User: The target is the ferrous iron transporter FeoA-like domain-containing protein from Bacillota.

Target sequence: MPKKLTEIPVECPCFVQEVRGEGYLRLFDLGFFRDSRVLPLYECAGGGTRVYRVKDTLIALRDADAARIFVEEGM

Starting antibody Fv, numbered sequentially along each chain: VH: QVQLVQSGAEVKKPGASVKVSCKAFGYTFTKSFIHWVRQAPGQGLEWVGWIALRSGRTNYAQKFQGRVTMTRDTSISTAYMELSRLRSDDTAVYYCARQDLLTDYLDIWGQGTMVTVSS VL: DIQMTQSPSSVSASVGDRVTIACRASESVNDDVNWYQQRPGKAPQLLIYAASNLQSGVPSRFSGSGSGTDFTLTINSLQPEDFATYYCQQSYRWNPTFGGGTKLEIK

Modelled complex:
């Protein structure tokens, strides 16, 4: 069963399986499409937002947005 | 001057353990992974595992599961690899190498630590 | 694990020659292949990342190409200091794997 991106610990790599919900095209434009490699890096001060490495860029996502991204942990 | 400096050569008997250190200079230690890669005499490079330096999370090659432990001490910017239950085919040069969190390659390598396992 | 197969295992060439080294992945790794040079008695050094990008300070006679499963490293106009062993490495998976190496010897 795929996990939500928010369930992946920082510094634990994963691959995007699917993006659900309205507004998914914005997440695709940011790089969160099927088979994209994603690395959660750290939690922002105040919580509720994490920074992710996608390709060679850093993207901050609120947990509500990241929870719509479903991933598989990679090896 | 970004560099990784490793501990000196070790000679061990079969069944013993060895702990190799890798001290980082000139960059933010915790914004990286340290990989350990070994090379037996006359052989190719073999990946042993990595440690994520902020969290301490590790990932080991299946061959080494149960015998290798990677740790770090962020206060002295030093990573460690310990290999237990040594056998003669563990004789190799052990390298540490840096992967910056923003890249997927090993851009800085330590000088290597020779570990010799003999009776 | 993704297996990386290098060929040839060794090559003998003269200064000024053009040398091509091949690397094949057991499954697609997109362009996530890196190349390292290891001179005798030294640690490996990064040459090329993401299939075709030269690392800073690497001479322009080195080039890389490929995507998917088939990759090449090319050295144009071989120099004496290029006598070394060359390794490919996939970095698509978090468990990177190295090719077996290609030893380049000067005739």
């Amino acid at each position: 069963m795929p996990k939500k991106l928010t369930e992946i610990p920082v510094e634990c790599p994963c691959f995007v399986q699917e993006v659900r919900g309205e507004g998914y095209l914005r997440l695709f434009d940011l790089g969160f499409f099927r088979d994209s490699r994603v690395l959660p890096l750290y939690e922002c001060a105040g919580g509720g937002t994490r920074v992710y490495r996608v390709k060679d860029t850093l993207i901050a996502l609120r947990d509500a947005d990241a929870a719509r991204i479903f991933v598989e942990e990679g090896m | 001057q970004v560099q990784l400096v490793q501990s000196g050569a070790e000679v061990k008997k079969p069944g013993a353990s060895v702990k190799v250190s890798c001290k980082a200079f000139g960059y933010t230690f915790t914004k990286s992974f340290i990989h350990w890669v070994r090379q037996a005499p006359g052989q190719g490079l073999e990946w042993v595992g990595w440690i994520a330096l902020r969290s301490g999370r590790t990932n080991y090659a299946q061959k080494f599961q149960g015998r290798v432990t990677m740790t770090r001490d962020t206060s002295i910017s030093t990573a460690y690899m310990e290999l237990s239950r040594l056998r003669s085919d563990d004789t190799a040069v052990y390298y540490c190498a840096r992967q910056d969190l923003l890249t997927d390659y090993l851009d800085i390598w330590g000088q290597g630590t020779m570990v010799t396992v003999s009776s | 694990d993704i297996q990386m197969t290098q060929s040839p295992s060794s090559v003998s060439a003269s200064v000024g020659d053009r040398v091509t080294i091949a690397c094949r992945a057991s499954e697609s790794v997109n362009d996530d292949v890196n190349w390292y040079q290891q001179r005798p008695g030294k640690a490996p050094q990064l040459l090329i990342y993401a299939a075709s990008n030269l690392q800073s300070g690497v001479p322009s006679r080195f080039s890389g190409s490929g995507s998917g499963t088939d990759f090449t490293l090319t050295i144009n106009s071989l120099q004496p200091e290029d006598f070394a062993t060359y390794y490919c490495q996939q970095s698509y998976r978090w468990n990177p794997t190295f090719g077996g190496g290609t030893k380049l010897e000067i005739k």

All structures and changes in binding are computed predictions, with no measurement to confirm them.

What does VH L101W do?

Model: Predicted affinity rises, and this mutant becomes the best design so far. In CDR-H3, the leucine rests against target L41 and hydrogen-bonds through its backbone to target R53. Tryptophan keeps both contacts, reaches target Y42 and adds a hydrogen bond to target E11, as does the backbone of VH R54. The indole probably suits this spot because it offers a broad nonpolar face together with an NH donor.

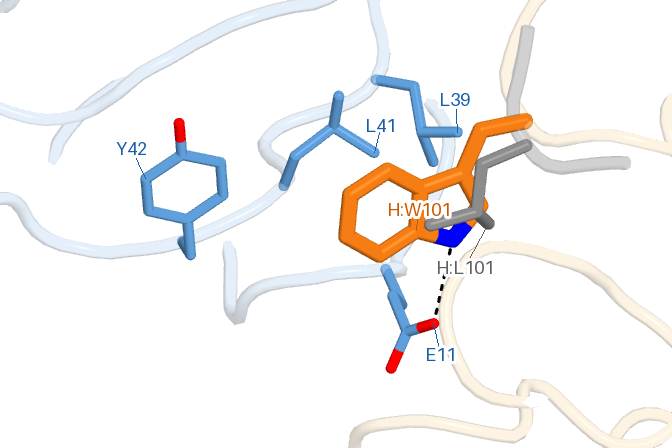
VH L101W near target E11, L39, L41 and Y42, with the old side chain in gray, the new one in orange and target residues in blue. Each close-up shows one of several predicted models, with close polar atoms joined by dashes; only those that persist from model to model count as bonds in the text.

User: With VH W101 in place, what about VH R57G?

Model: Predicted affinity is about the same, so arginine stays. This CDR-H2 residue lies against target P9 and C12, whereas glycine makes no lasting contact. Meanwhile, VH W101 settles against target E11 and VL W94 against target L39. Either the arginine contributes little or these contacts make up for it.

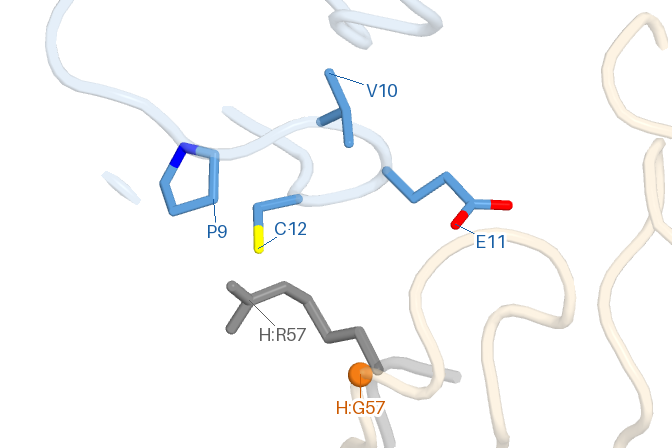
VH R57G beside target P9, V10, E11 and C12.

User: How does VH L102I compare?

Model: It is computed to be neutral and is not carried forward. Leucine in this CDR-H3 position touches target R53 and L58, with a backbone hydrogen bond to the former. Isoleucine loses that bond but extends the packing to target D56 and T57, which may amount to an even trade.

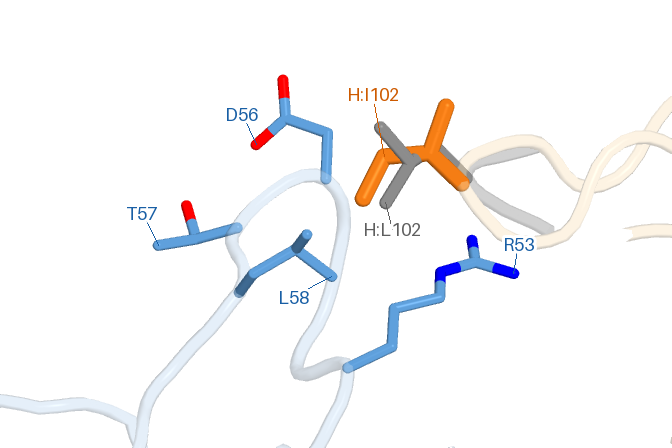
VH L102I with target R53, D56, T57 and L58.

User: What happens with VL S91Q?

Model: This is a predicted gain, and it joins VH L101W in the best design so far. Serine and glutamine make the same backbone hydrogen bond from CDR-L3 to target R37, so the direct contact does not explain the result. The effect may be indirect: VH F33 gains contact with target E11, VL W94 shifts from target R37 to L39, and VH W50 leaves target P13.

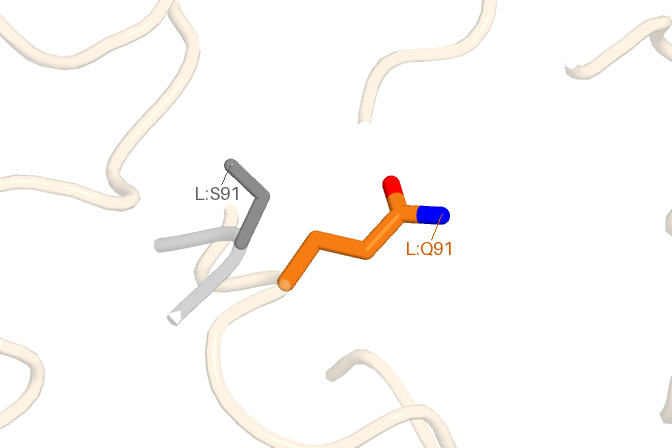
VL S91Q, with no target residue near enough to be drawn.

User: And VH W101T?

Model: The mutant is expected to be a weaker binder, so tryptophan is kept. Threonine preserves the backbone hydrogen bond to target R53 but gives up the bond to target E11 and the packing against target L41 and Y42. It is presumably too short to span that patch, and contacts gained elsewhere, such as VL R93 with target M75, do not appear to compensate.

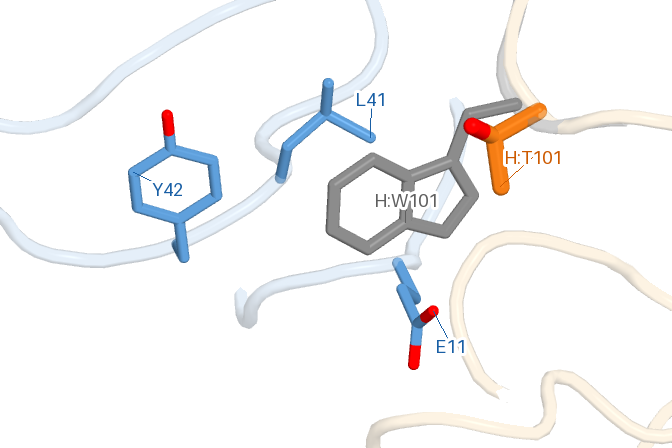
VH W101T beside target E11, L41 and Y42.

User: What does VH R57K do?

Model: Predicted binding hardly moves, and the best design so far stands. In that design, arginine touches target P9 and C12 and hydrogen-bonds to the backbone of target V10. Lysine retains the positive charge but touches only target C12, suggesting that the other contacts are worth little.

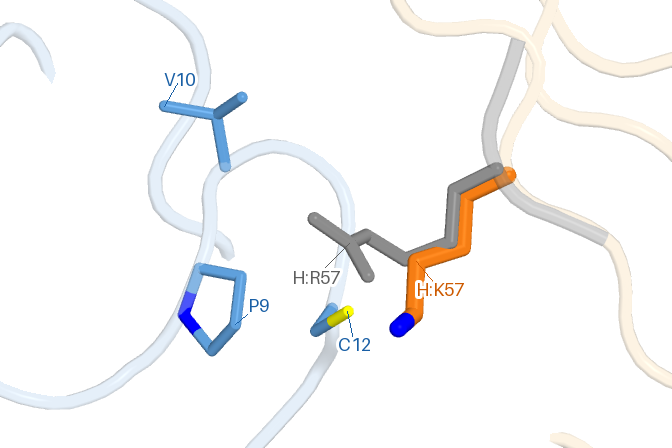
VH R57K near target P9, V10 and C12.

User: How about VH R57W?

Model: It is predicted to destabilize the complex and is set aside. Tryptophan still meets target P9 and C12 but lacks the bond to target V10. Lysine lacks that bond too at no apparent cost, so the bulky ring is a likelier cause. Neighboring contacts rearrange: VH F33 leaves target E11 and VH W50 leaves target M75, which VL W94 and VL N95 now touch.

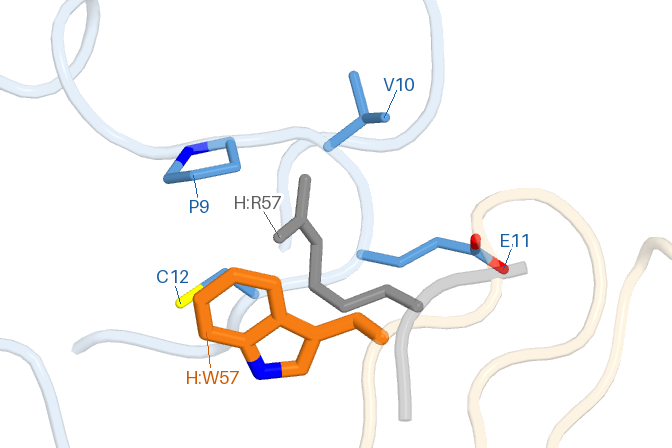
VH R57W with target P9, V10, E11 and C12.

User: And VH R57Y?

Model: Predicted affinity falls, so arginine again stays. Of its contacts, tyrosine keeps only target C12. As with tryptophan, VH F33 parts from target E11 and VH W50 from target M75, and here VH N59 also loses that methionine. Although VH W50 and VL W94 find new contacts, the shared losses suggest that a rigid aromatic ring here unsettles the surrounding interface.

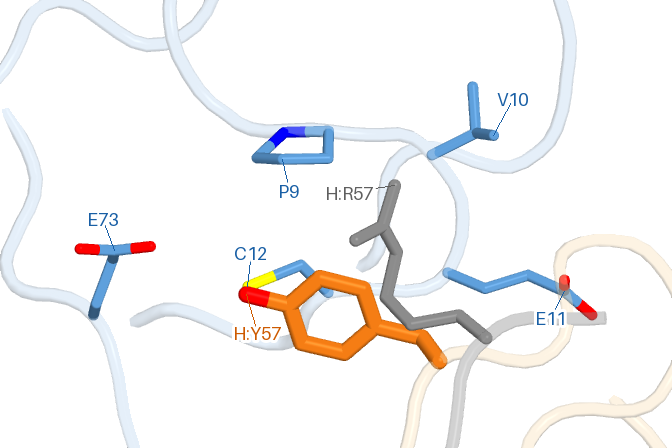
VH R57Y among target P9, V10, E11, C12 and E73.

User: What is the outcome for VH S55T?

Model: The substitution is computed to be unfavorable, and serine is retained. This CDR-H2 serine hydrogen-bonds to target E11 through both backbone and side chain. Threonine keeps those bonds and also presses against the glutamate, while VH F33 loses contact with it. The extra methyl group may crowd a closely fitted polar site.

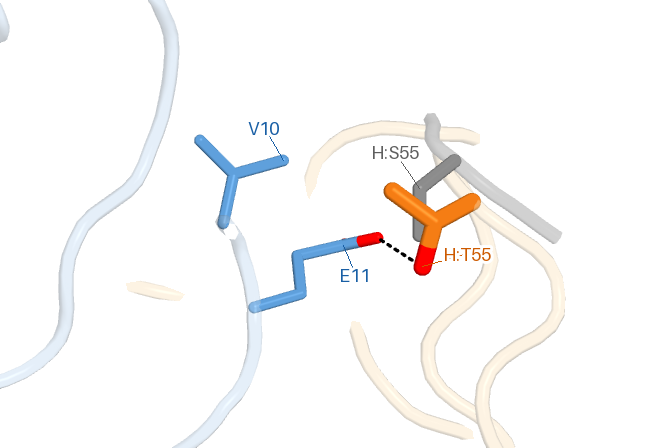
VH S55T next to target V10 and E11.

User: How does VL P96L fare?

Model: It is predicted to stabilize the complex, making VH L101W + VL S91Q + VL P96L the best design so far. Neither proline nor leucine has a sustained contact with the target from this CDR-L3 position. Nearby, however, VL R93 gains a salt bridge to target E72, a hydrogen bond to the backbone of target E73 and contact with target G74, while VH L102 loses its backbone bond to target R53. Replacing the constrained proline plausibly lets the loop present VL R93 to the end of the target chain.

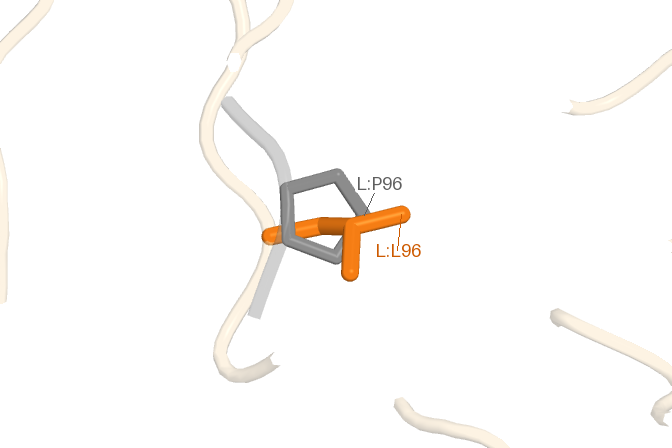
VL P96L, with no target residue close enough to show.

User: On that background, what does VH R57T do?

Model: Predicted affinity is essentially unchanged, and the substitution is not adopted. Threonine only grazes target V10 and C12, in place of the arginine's packing against target P9 and C12, and VL R93 slips off target G74. This fits a position where close contact seems optional.

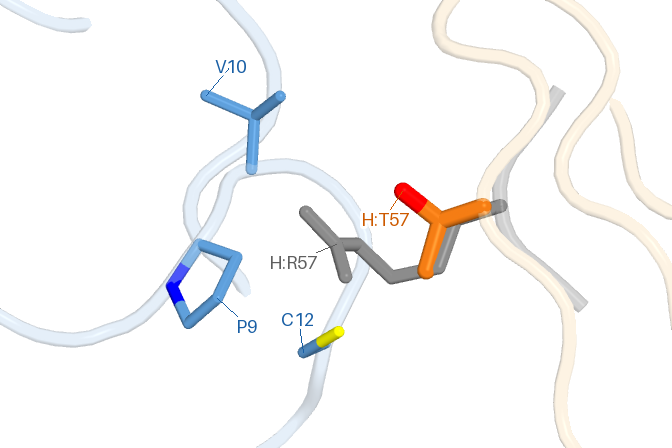
VH R57T beside target P9, V10 and C12.

User: What about VH D104Y?

Model: The result is a predicted loss, so aspartate remains. From CDR-H3, it forms salt bridges with target R37 and R53. Tyrosine can lie against both arginines but cannot balance their charge, which is the likely cost. The backbone bonds from VH T103 to target R53 and from VL Y92 to target R37 also disappear, though VH L102 regains its own to target R53.

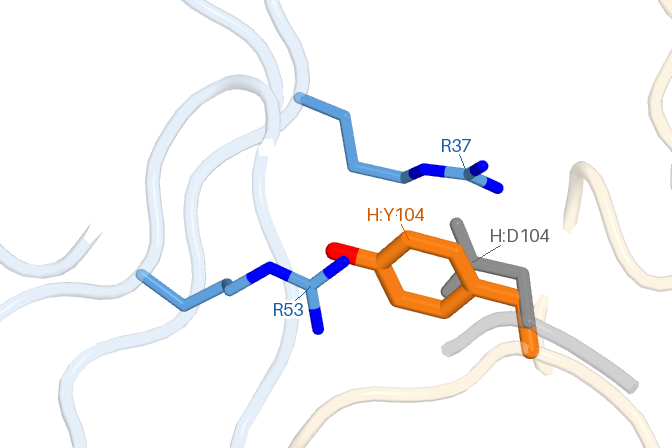
VH D104Y with target R37 and R53.

User: How does VH R54Y compare?

Model: It is expected to bind about equally well, leaving the best design so far as it is. The CDR-H2 arginine touches target Y42. Tyrosine keeps that contact, adds packing against target V10 and E11, and makes a backbone hydrogen bond to the latter. These extra contacts bring no clear predicted benefit, and the structure does not show why.

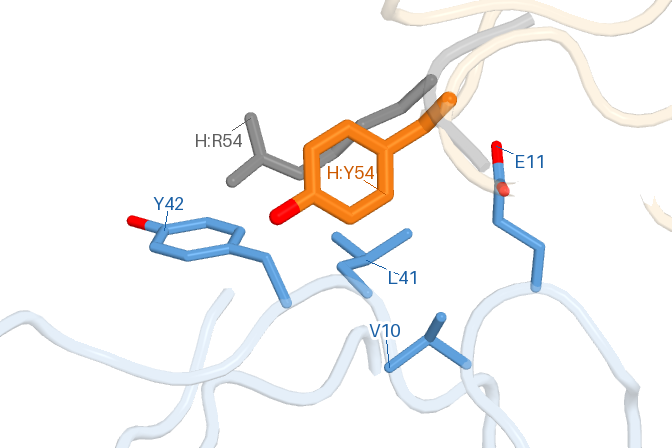
VH R54Y near target V10, E11, L41 and Y42.

User: What happens with VL R93Y?

Model: Predicted affinity falls, and arginine is kept. In CDR-L3 it lies along target F15, G74 and M75, pairs with target E72 and hydrogen-bonds to the backbone of target E73. Tyrosine holds on to target F15 alone. A neutral ring apparently cannot replace a long, positively charged side chain at this acidic stretch.

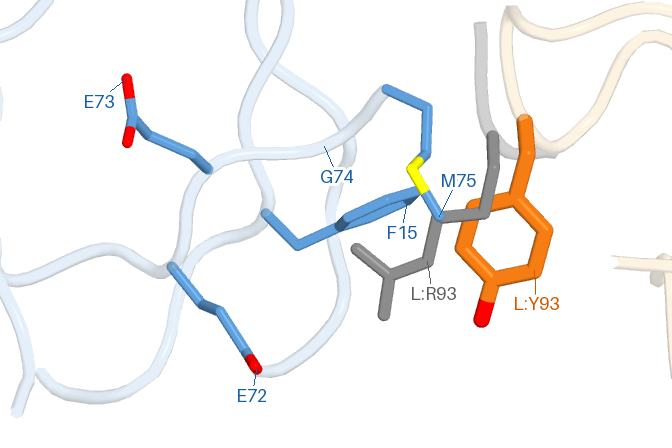
VL R93Y among target F15, E72, E73, G74 and M75.

User: And VH R57A?

Model: No appreciable change in affinity is predicted, so it is not taken forward. Alanine loses the arginine's contact with target P9 and merely brushes target C12, while VH R54 gains a backbone bond to target E11. Like glycine and threonine, it suggests that a long side chain is dispensable here.

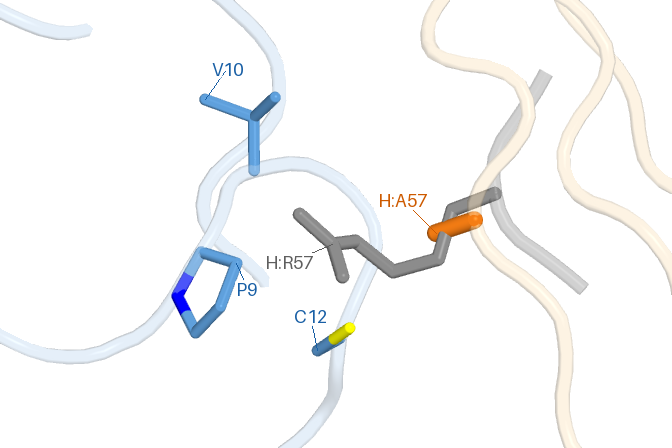
VH R57A next to target P9, V10 and C12.

User: What does VL R93S do?

Model: It brings a large predicted loss and is rejected. Serine makes only glancing contact with target M75, giving up the salt bridge to target E72, the bond to target E73 and the packing against target F15 and G74. VH W50 also leaves target M75, and the backbone-to-backbone bond between VL W94 and target G74 is lost. Tyrosine preserves those neighboring contacts and still reaches target F15, which may explain its milder penalty.

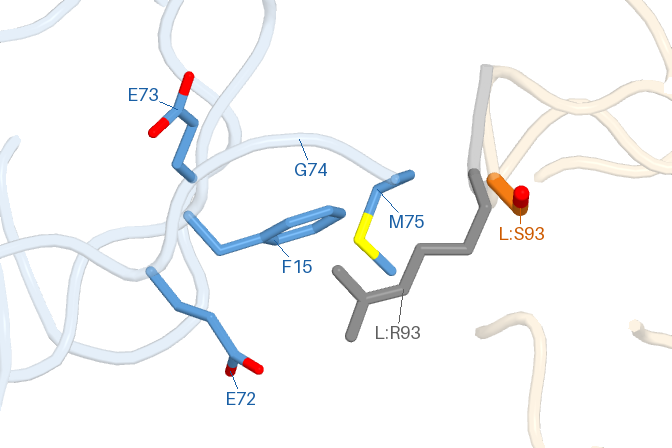
VL R93S with target F15, E72, E73, G74 and M75.

User: Which design ranks highest overall, and what does this target want from a binder?

Model: VH L101W + VL S91Q + VL P96L ranks highest and is expected to be a far stronger binder than the starting design, with a confidently predicted interface.

Its sequence: VH: QVQLVQSGAEVKKPGASVKVSCKAFGYTFTKSFIHWVRQAPGQGLEWVGWIALRSGRTNYAQKFQGRVTMTRDTSISTAYMELSRLRSDDTAVYYCARQDWLTDYLDIWGQGTMVTVSS VL: DIQMTQSPSSVSASVGDRVTIACRASESVNDDVNWYQQRPGKAPQLLIYAASNLQSGVPSRFSGSGSGTDFTLTINSLQPEDFATYYCQQQYRWNLTFGGGTKLEIK

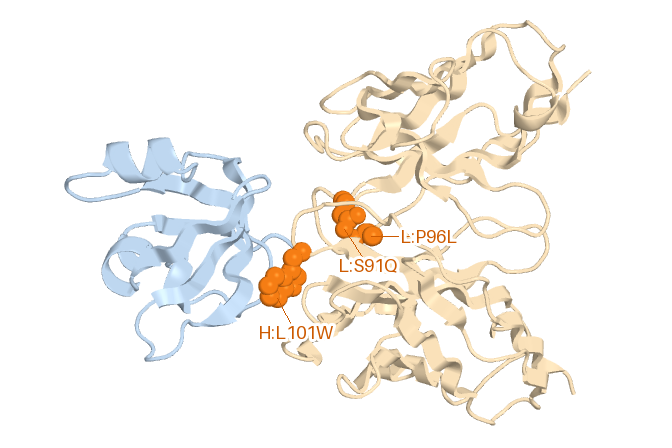
The whole final complex, with the target in pale blue, the binder in pale orange and the side chains that differ from the start as orange spheres.

The predictions favor an interface carried by a large aromatic residue and well-placed charges. Tryptophan at VH 101 covers target L41 and Y42 while hydrogen-bonding to target E11. Aspartate at VH 104 pairs with target R37 and R53, and arginine at VL 93 pairs with target E72 while lying against target F15 and the end of the chain. In support, they favor a small serine at VH 55 beside target E11, along with glutamine at VL 91 and leucine at VL 96, which seem to act by repositioning other residues.

They argue against shrinking VH 101, replacing the charged residues at VH 104 or VL 93 with neutral ones, adding a branch at VH 55, or putting a bulky aromatic at VH 57. There is more freedom elsewhere: small residues or lysine at VH 57, tyrosine at VH 54 and isoleucine at VH 102 all leave predicted affinity about the same.